Student: The target is the C-terminal domain-containing protein related to capsular polysaccharide assembling protein CapF, from Cyanobacteriota, and the binder is a 73-residue minibinder.

Target sequence: MKRFLSQAMNVDHRGCFWTALDQPWAEVNYVETLANKVRGNHYHQYTYELFFIISGEIEISIESLQSGERTTFLATKGEQILIEPYELHTFRTKTNAQWIAMLSQKIDPHNPDFHRLSSAAPAHQEGDIDVGLPSLVPTQPLSLLDN

Starting design: GVKFESRLRPTPYGDKRLKVVYDSSGVKNLDEYRNDPAIREFRRLLYEMIDADSDDAASRRVDELADFLRRQQ

How does this design sit on the target?

Tutor: All structures and outcomes here are computed predictions, untested by experiment. The binder's second strand pairs with a target strand, with backbone hydrogen bonds from binder Leu18 and Val20 to target Tyr30 and Val28. Binder Lys16 extends the pairing to target Glu32. The binder's first helix rests against target Asp22 to Pro24, its second covers a hydrophobic patch including target Phe17, Leu21, Val28 and Phe52, and its third reaches target Tyr30, Glu32 and Ser55.

Student: Taking that as the parent sequence, what does Tyr47→Val do in the binder's second helix?

Tutor: Predicted affinity stays about the same, so the parent sequence stands. Tyrosine lies against target Arg14, Phe17 and Trp18, whereas valine only grazes Trp18 and Leu21. Hydrogen bonds to target Lys77 and Ser55 also disappear. The ring's contacts appear dispensable.

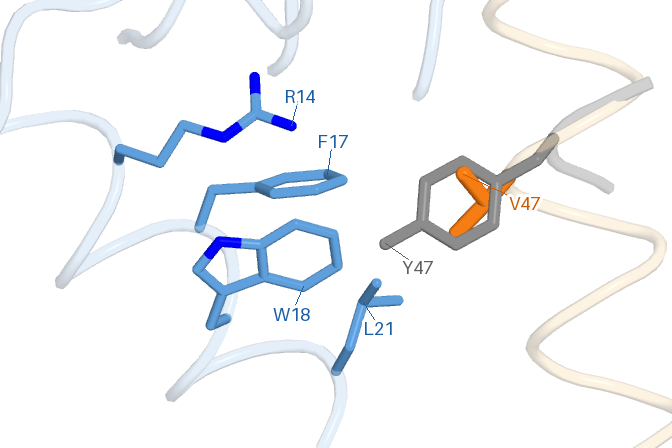
Tyr47→Val, with the old side chain gray, the new one orange, and target Arg14, Phe17, Trp18 and Leu21 blue. Each close-up shows one of several predicted models, with close polar atoms joined by dashes; a bond that most other predictions lack is treated as absent in the text.

Student: And Asp55→Pro, in the third helix?

Tutor: The modelled interface improves greatly, and this variant becomes the parent sequence. Aspartate's hydrogen bond to target Ser55 gives way to a backbone hydrogen bond with target Gln98, and binder Tyr22 gains contact with target Ala26. Proline restricts the backbone and often suits the start of a helix, so it may steady this segment.

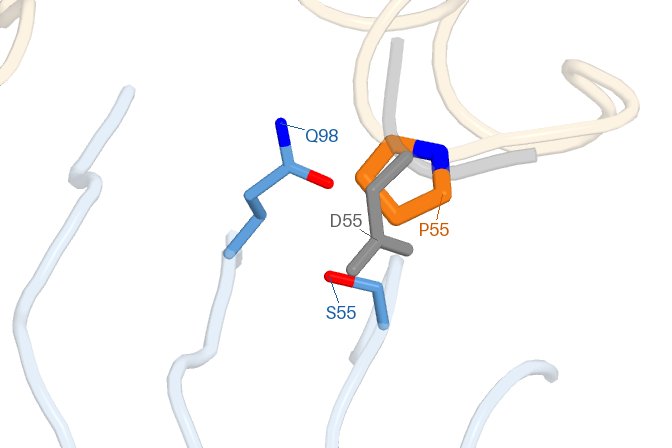
Asp55→Pro beside target Ser55 and Gln98.

Student: What about Met49→Val, in the second helix?

Tutor: It is expected to enhance affinity, and joins Pro55 in the parent sequence. Methionine touches target Tyr30 and Ile100. Valine keeps only Tyr30, while binder Leu46 gains contact with target Val28 and Ile100. A compact side chain may let the helix settle more snugly against the sheet.

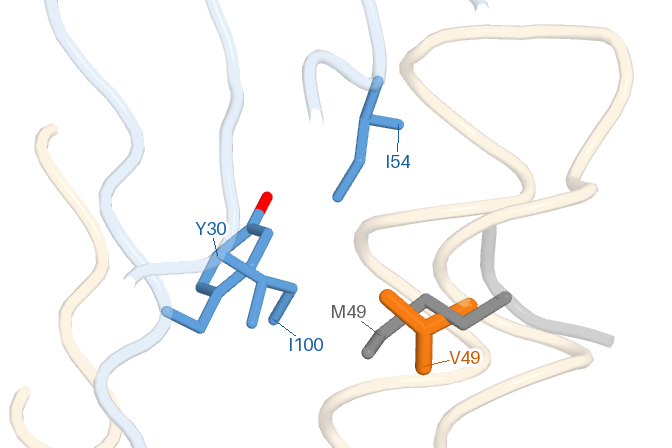
Met49→Val with target Tyr30, Ile54 and Ile100.

Student: How does Tyr47→Leu fare?

Tutor: The modelled interface is no better or worse, so tyrosine stays. In this parent sequence it touches target Met9, while leucine finds no lasting partner. The salt bridge from binder Lys19 to target Glu27 also goes, apparently at little cost.

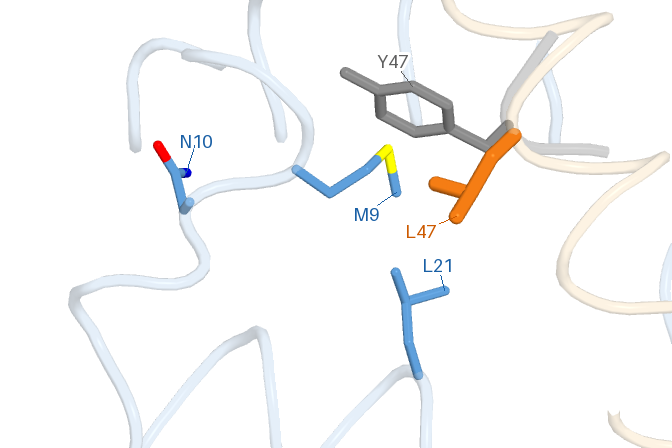
Tyr47→Leu with target Met9, Asn10 and Leu21.

Student: What happens with Tyr13→Asp, in the loop before the second strand?

Tutor: Expected affinity hardly moves, and the substitution is not kept. Tyrosine just brushes target Leu34, whereas aspartate forms a salt bridge with target Arg39. The binder shifts, and its Asp15 hydrogen-bonds to target Thr33 and the Leu34 backbone. These polar gains may merely repay the cost of displacing water.

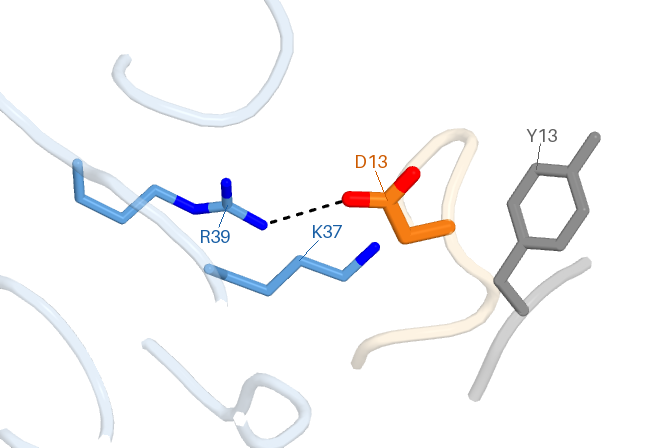
Tyr13→Asp near target Lys37 and Arg39, with the old binder overlaid on the new pose.

Student: And Val20→Phe, within the second strand?

Tutor: The modelled interface deteriorates, so valine stays. Phenylalanine preserves the backbone bond to target Val28 and adds side-chain contact there, and binder Asp15 pairs with target Arg39. However, binder Val49 loses target Tyr30, and binder Ile50 loses target Ile100. The ring may wedge the second helix away from the sheet.

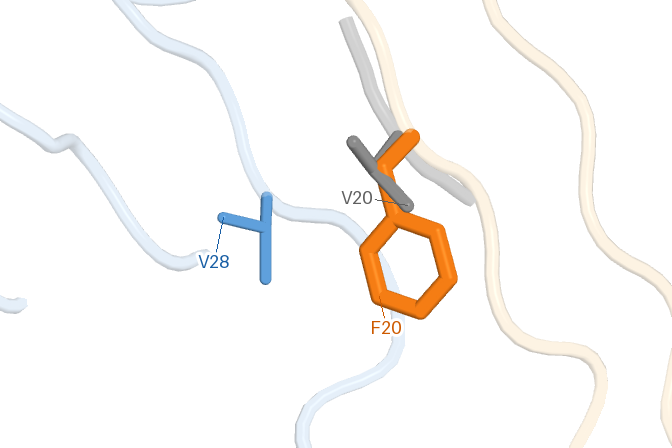
Val20→Phe beside target Val28.

Student: What does Lys16→Leu do, just ahead of that strand?

Tutor: This substitution is expected to reduce affinity and is dropped. Lysine lies along target Tyr30 and Glu32, bonding to the latter's backbone, while leucine touches target Asn29. The binder moves, its Asp15 and Arg17 form backbone bonds with target Glu32 and Tyr30, and its Ile50 leaves target Ile100. That suggests the strand pairing slips into a less favorable register.

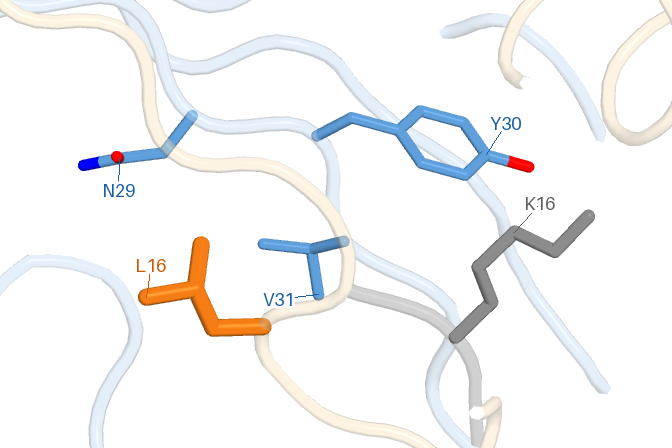
Lys16→Leu near target Asn29, Tyr30 and Val31, with the old binder overlaid on the new pose.

Student: How about Leu46→Ile, in the second helix?

Tutor: Predicted affinity is essentially unchanged, and leucine remains. Both isomers touch target Ile100, but isoleucine exchanges target Val28 for Leu21. One hydrophobic contact seems to compensate for the other.

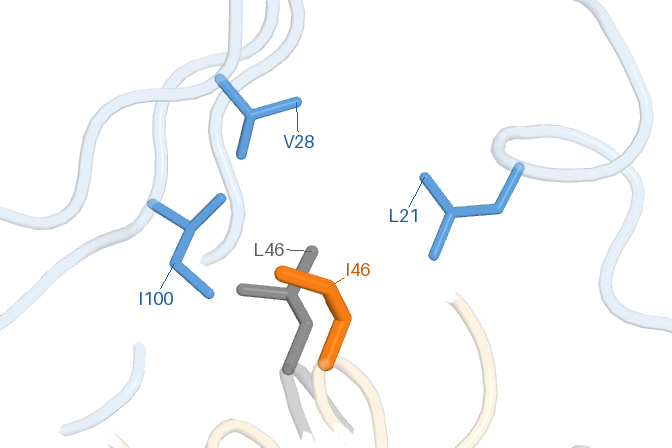
Leu46→Ile among target Leu21, Val28 and Ile100.

Student: And Arg43→Tyr, a turn earlier?

Tutor: The modelled interface comes out about level, leaving the parent sequence as it is. Arginine touches target Leu21 and forms a salt bridge with Asp22. Tyrosine instead meets target Phe17, Trp18 and Met102 in a shifted pose, and binder Tyr33 loses target Gln23. The new hydrophobic packing plausibly offsets the lost polar bonds.

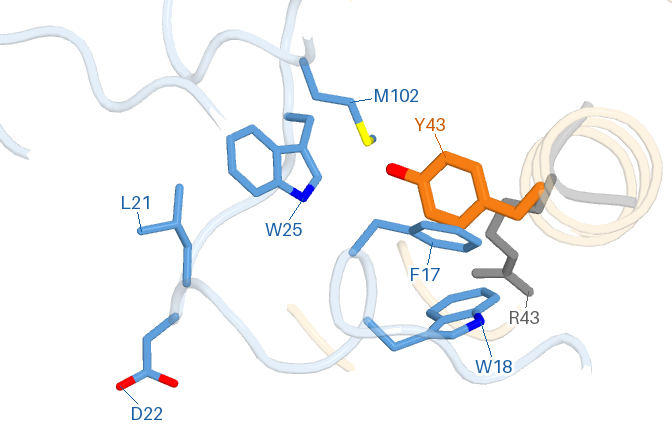
Arg43→Tyr with target Phe17, Trp18, Leu21, Asp22 and Met102.

Student: What comes of Arg7→Gln, in the first strand?

Tutor: Little change in affinity is expected, so it is not adopted. Arginine only skims target Leu142, and glutamine has no consistent contact, which suggests a peripheral position. Binder Lys19 again loses its salt bridge.

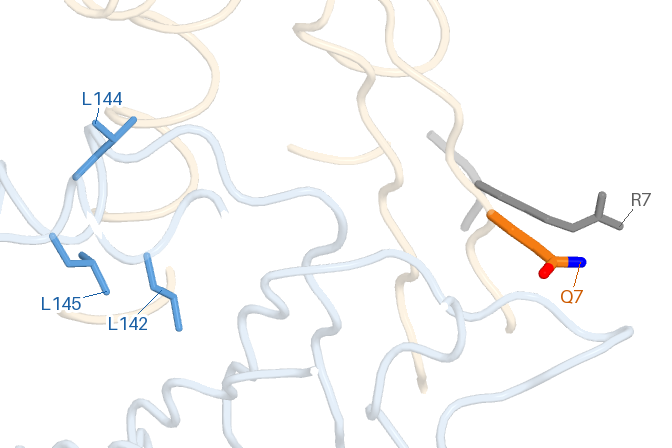
Arg7→Gln near target Leu142, Leu144 and Leu145.

Student: What about Val20→Tyr?

Tutor: The modelled interface deteriorates sharply, and valine is retained. The backbone bond to target Val28 survives, but the binder shifts. Despite new contacts from its Asp15 and Leu18, its Leu46, Val49 and Ile50 lose target Val28, Tyr30 and Ile100, respectively. Bulk probably disrupts the helix packing, and the hydroxyl may be awkward in these nonpolar surroundings.

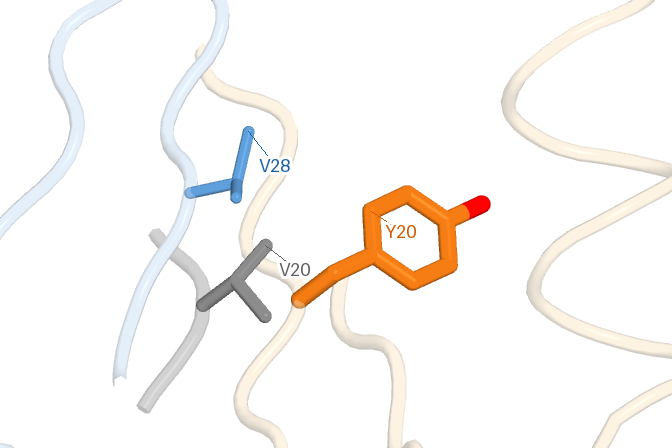
Val20→Tyr beside target Val28.

Student: And Tyr47→Arg?

Tutor: Expected affinity is much the same, and the parent sequence holds. Arginine gives up tyrosine's contact with target Met9 without a stable replacement. Binder Lys19 and Ile50 also lose target Glu27 and Ile100, so losing that Ile50 contact need not be costly by itself.

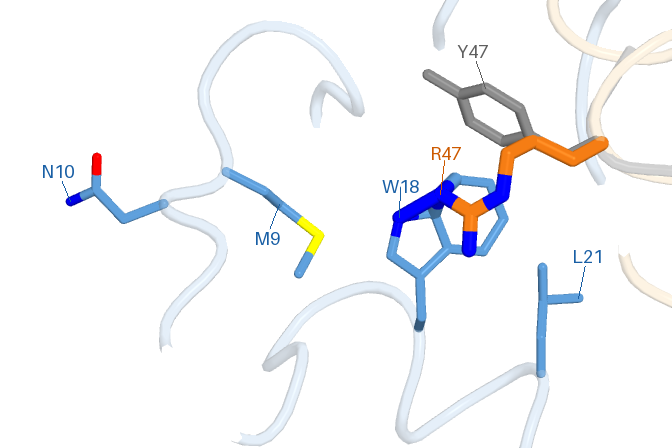
Tyr47→Arg with target Met9, Asn10, Trp18 and Leu21.

Student: How does Glu5→Tyr do, in the first strand?

Tutor: It makes no real difference to the modelled interface and is left out. Neither side chain engages the target steadily. Elsewhere, binder Leu46 gains target Met102 while binder Arg43 loses target Leu21.

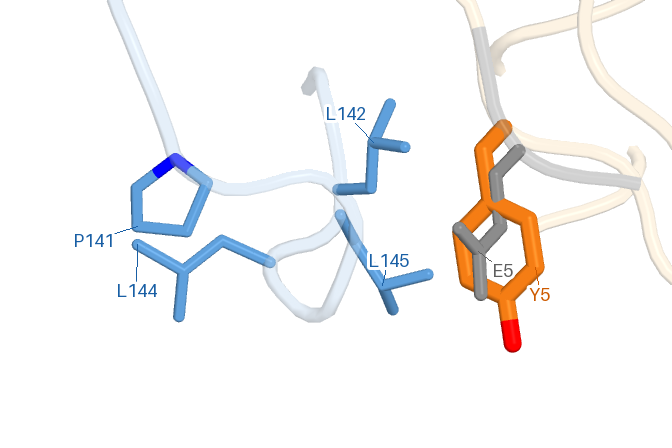
Glu5→Tyr with target Pro141, Leu142, Leu144 and Leu145.

Student: What happens with Val20→Leu?

Tutor: Leucine is expected to reduce affinity, so valine remains. It keeps the backbone bond and adds contact with target Val28, but the pose moves. Binder Lys16 and Val49 both lose target Tyr30, although binder Leu18 gains it. Even a modest size increase seems unwelcome, and valine's beta branching may also suit the strand better.

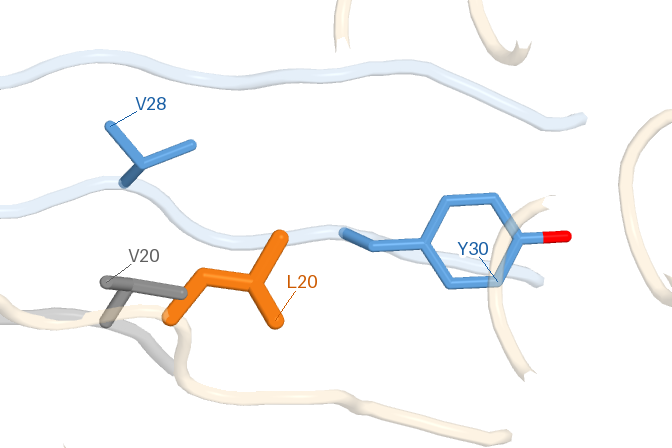
Val20→Leu beside target Val28 and Tyr30.

Student: And Val20→Arg?

Tutor: A large reduction in affinity is predicted, and the variant is set aside. Valine pairs with target Val28, but with arginine the binder cannot be placed reliably, so there are no new contacts to interpret. A long, charged side chain presumably fits poorly in this tight hydrophobic spot.

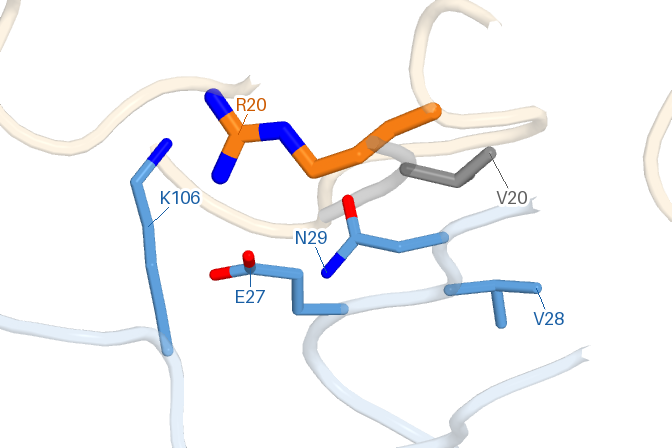
Val20→Arg with target Glu27, Val28, Asn29 and Lys106.

Student: What does Tyr22→Ile do, further along that strand?

Tutor: The modelled interface improves, and the substitution enters the parent sequence. Tyrosine touches target Trp25 and Ala26 and hydrogen-bonds to both backbones. Isoleucine keeps only the backbone bond with Ala26. Binder Val20 now nestles against target Val28, while binder Lys19 loses its salt bridge. A smaller, beta-branched residue may favor the strand shape and let it seat more closely.

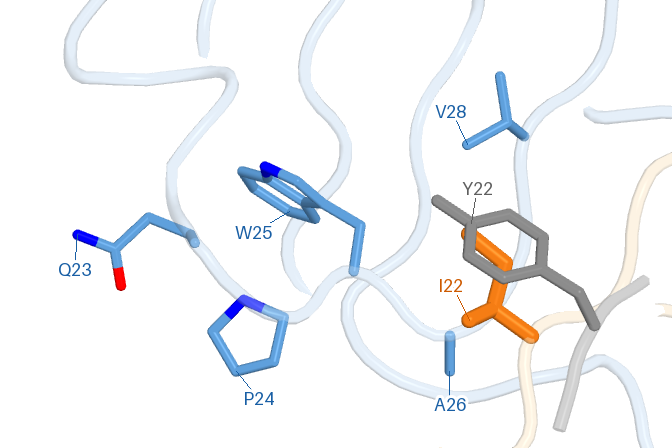
Tyr22→Ile with target Gln23, Pro24, Trp25, Ala26 and Val28.

Student: Which design ranks best overall?

Tutor: The one combining Tyr22→Ile, Met49→Val and Asp55→Pro. Its interface is confidently modelled, and its expected affinity is far better than the starting design's.

Final design: GVKFESRLRPTPYGDKRLKVVIDSSGVKNLDEYRNDPAIREFRRLLYEVIDADSPDAASRRVDELADFLRRQQ

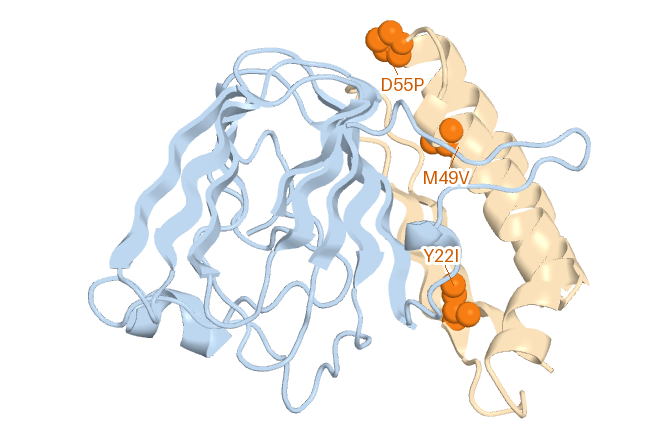
The whole final complex, with the target pale blue, the binder pale orange, and binder Ile22, Val49 and Pro55 as orange spheres.

Student: So what does this target want from a binder?

Tutor: The predictions favor backbone pairing from binder positions 16, 18, 20 and 22 to target Glu32, Tyr30, Val28 and Ala26. They prefer lysine over leucine at 16, and compact, beta-branched residues at 20 and 22.

Alongside the strand, they favor close hydrophobic packing from the binder's second helix: leucine or isoleucine at 46 against target Ile100, valine at 49 against target Tyr30, and proline at 55 in the following helix. Binder Tyr33, Arg34, Phe42 and Ile50 also line the interface, though no variant tests them.

The substitutions at binder positions 5, 7, 13, 43 and 47 bring no predicted gain, even with a new salt bridge or aromatic contacts. Above all, the predictions argue against bulk or charge at binder position 20, where an extra local contact can come at the expense of packing elsewhere.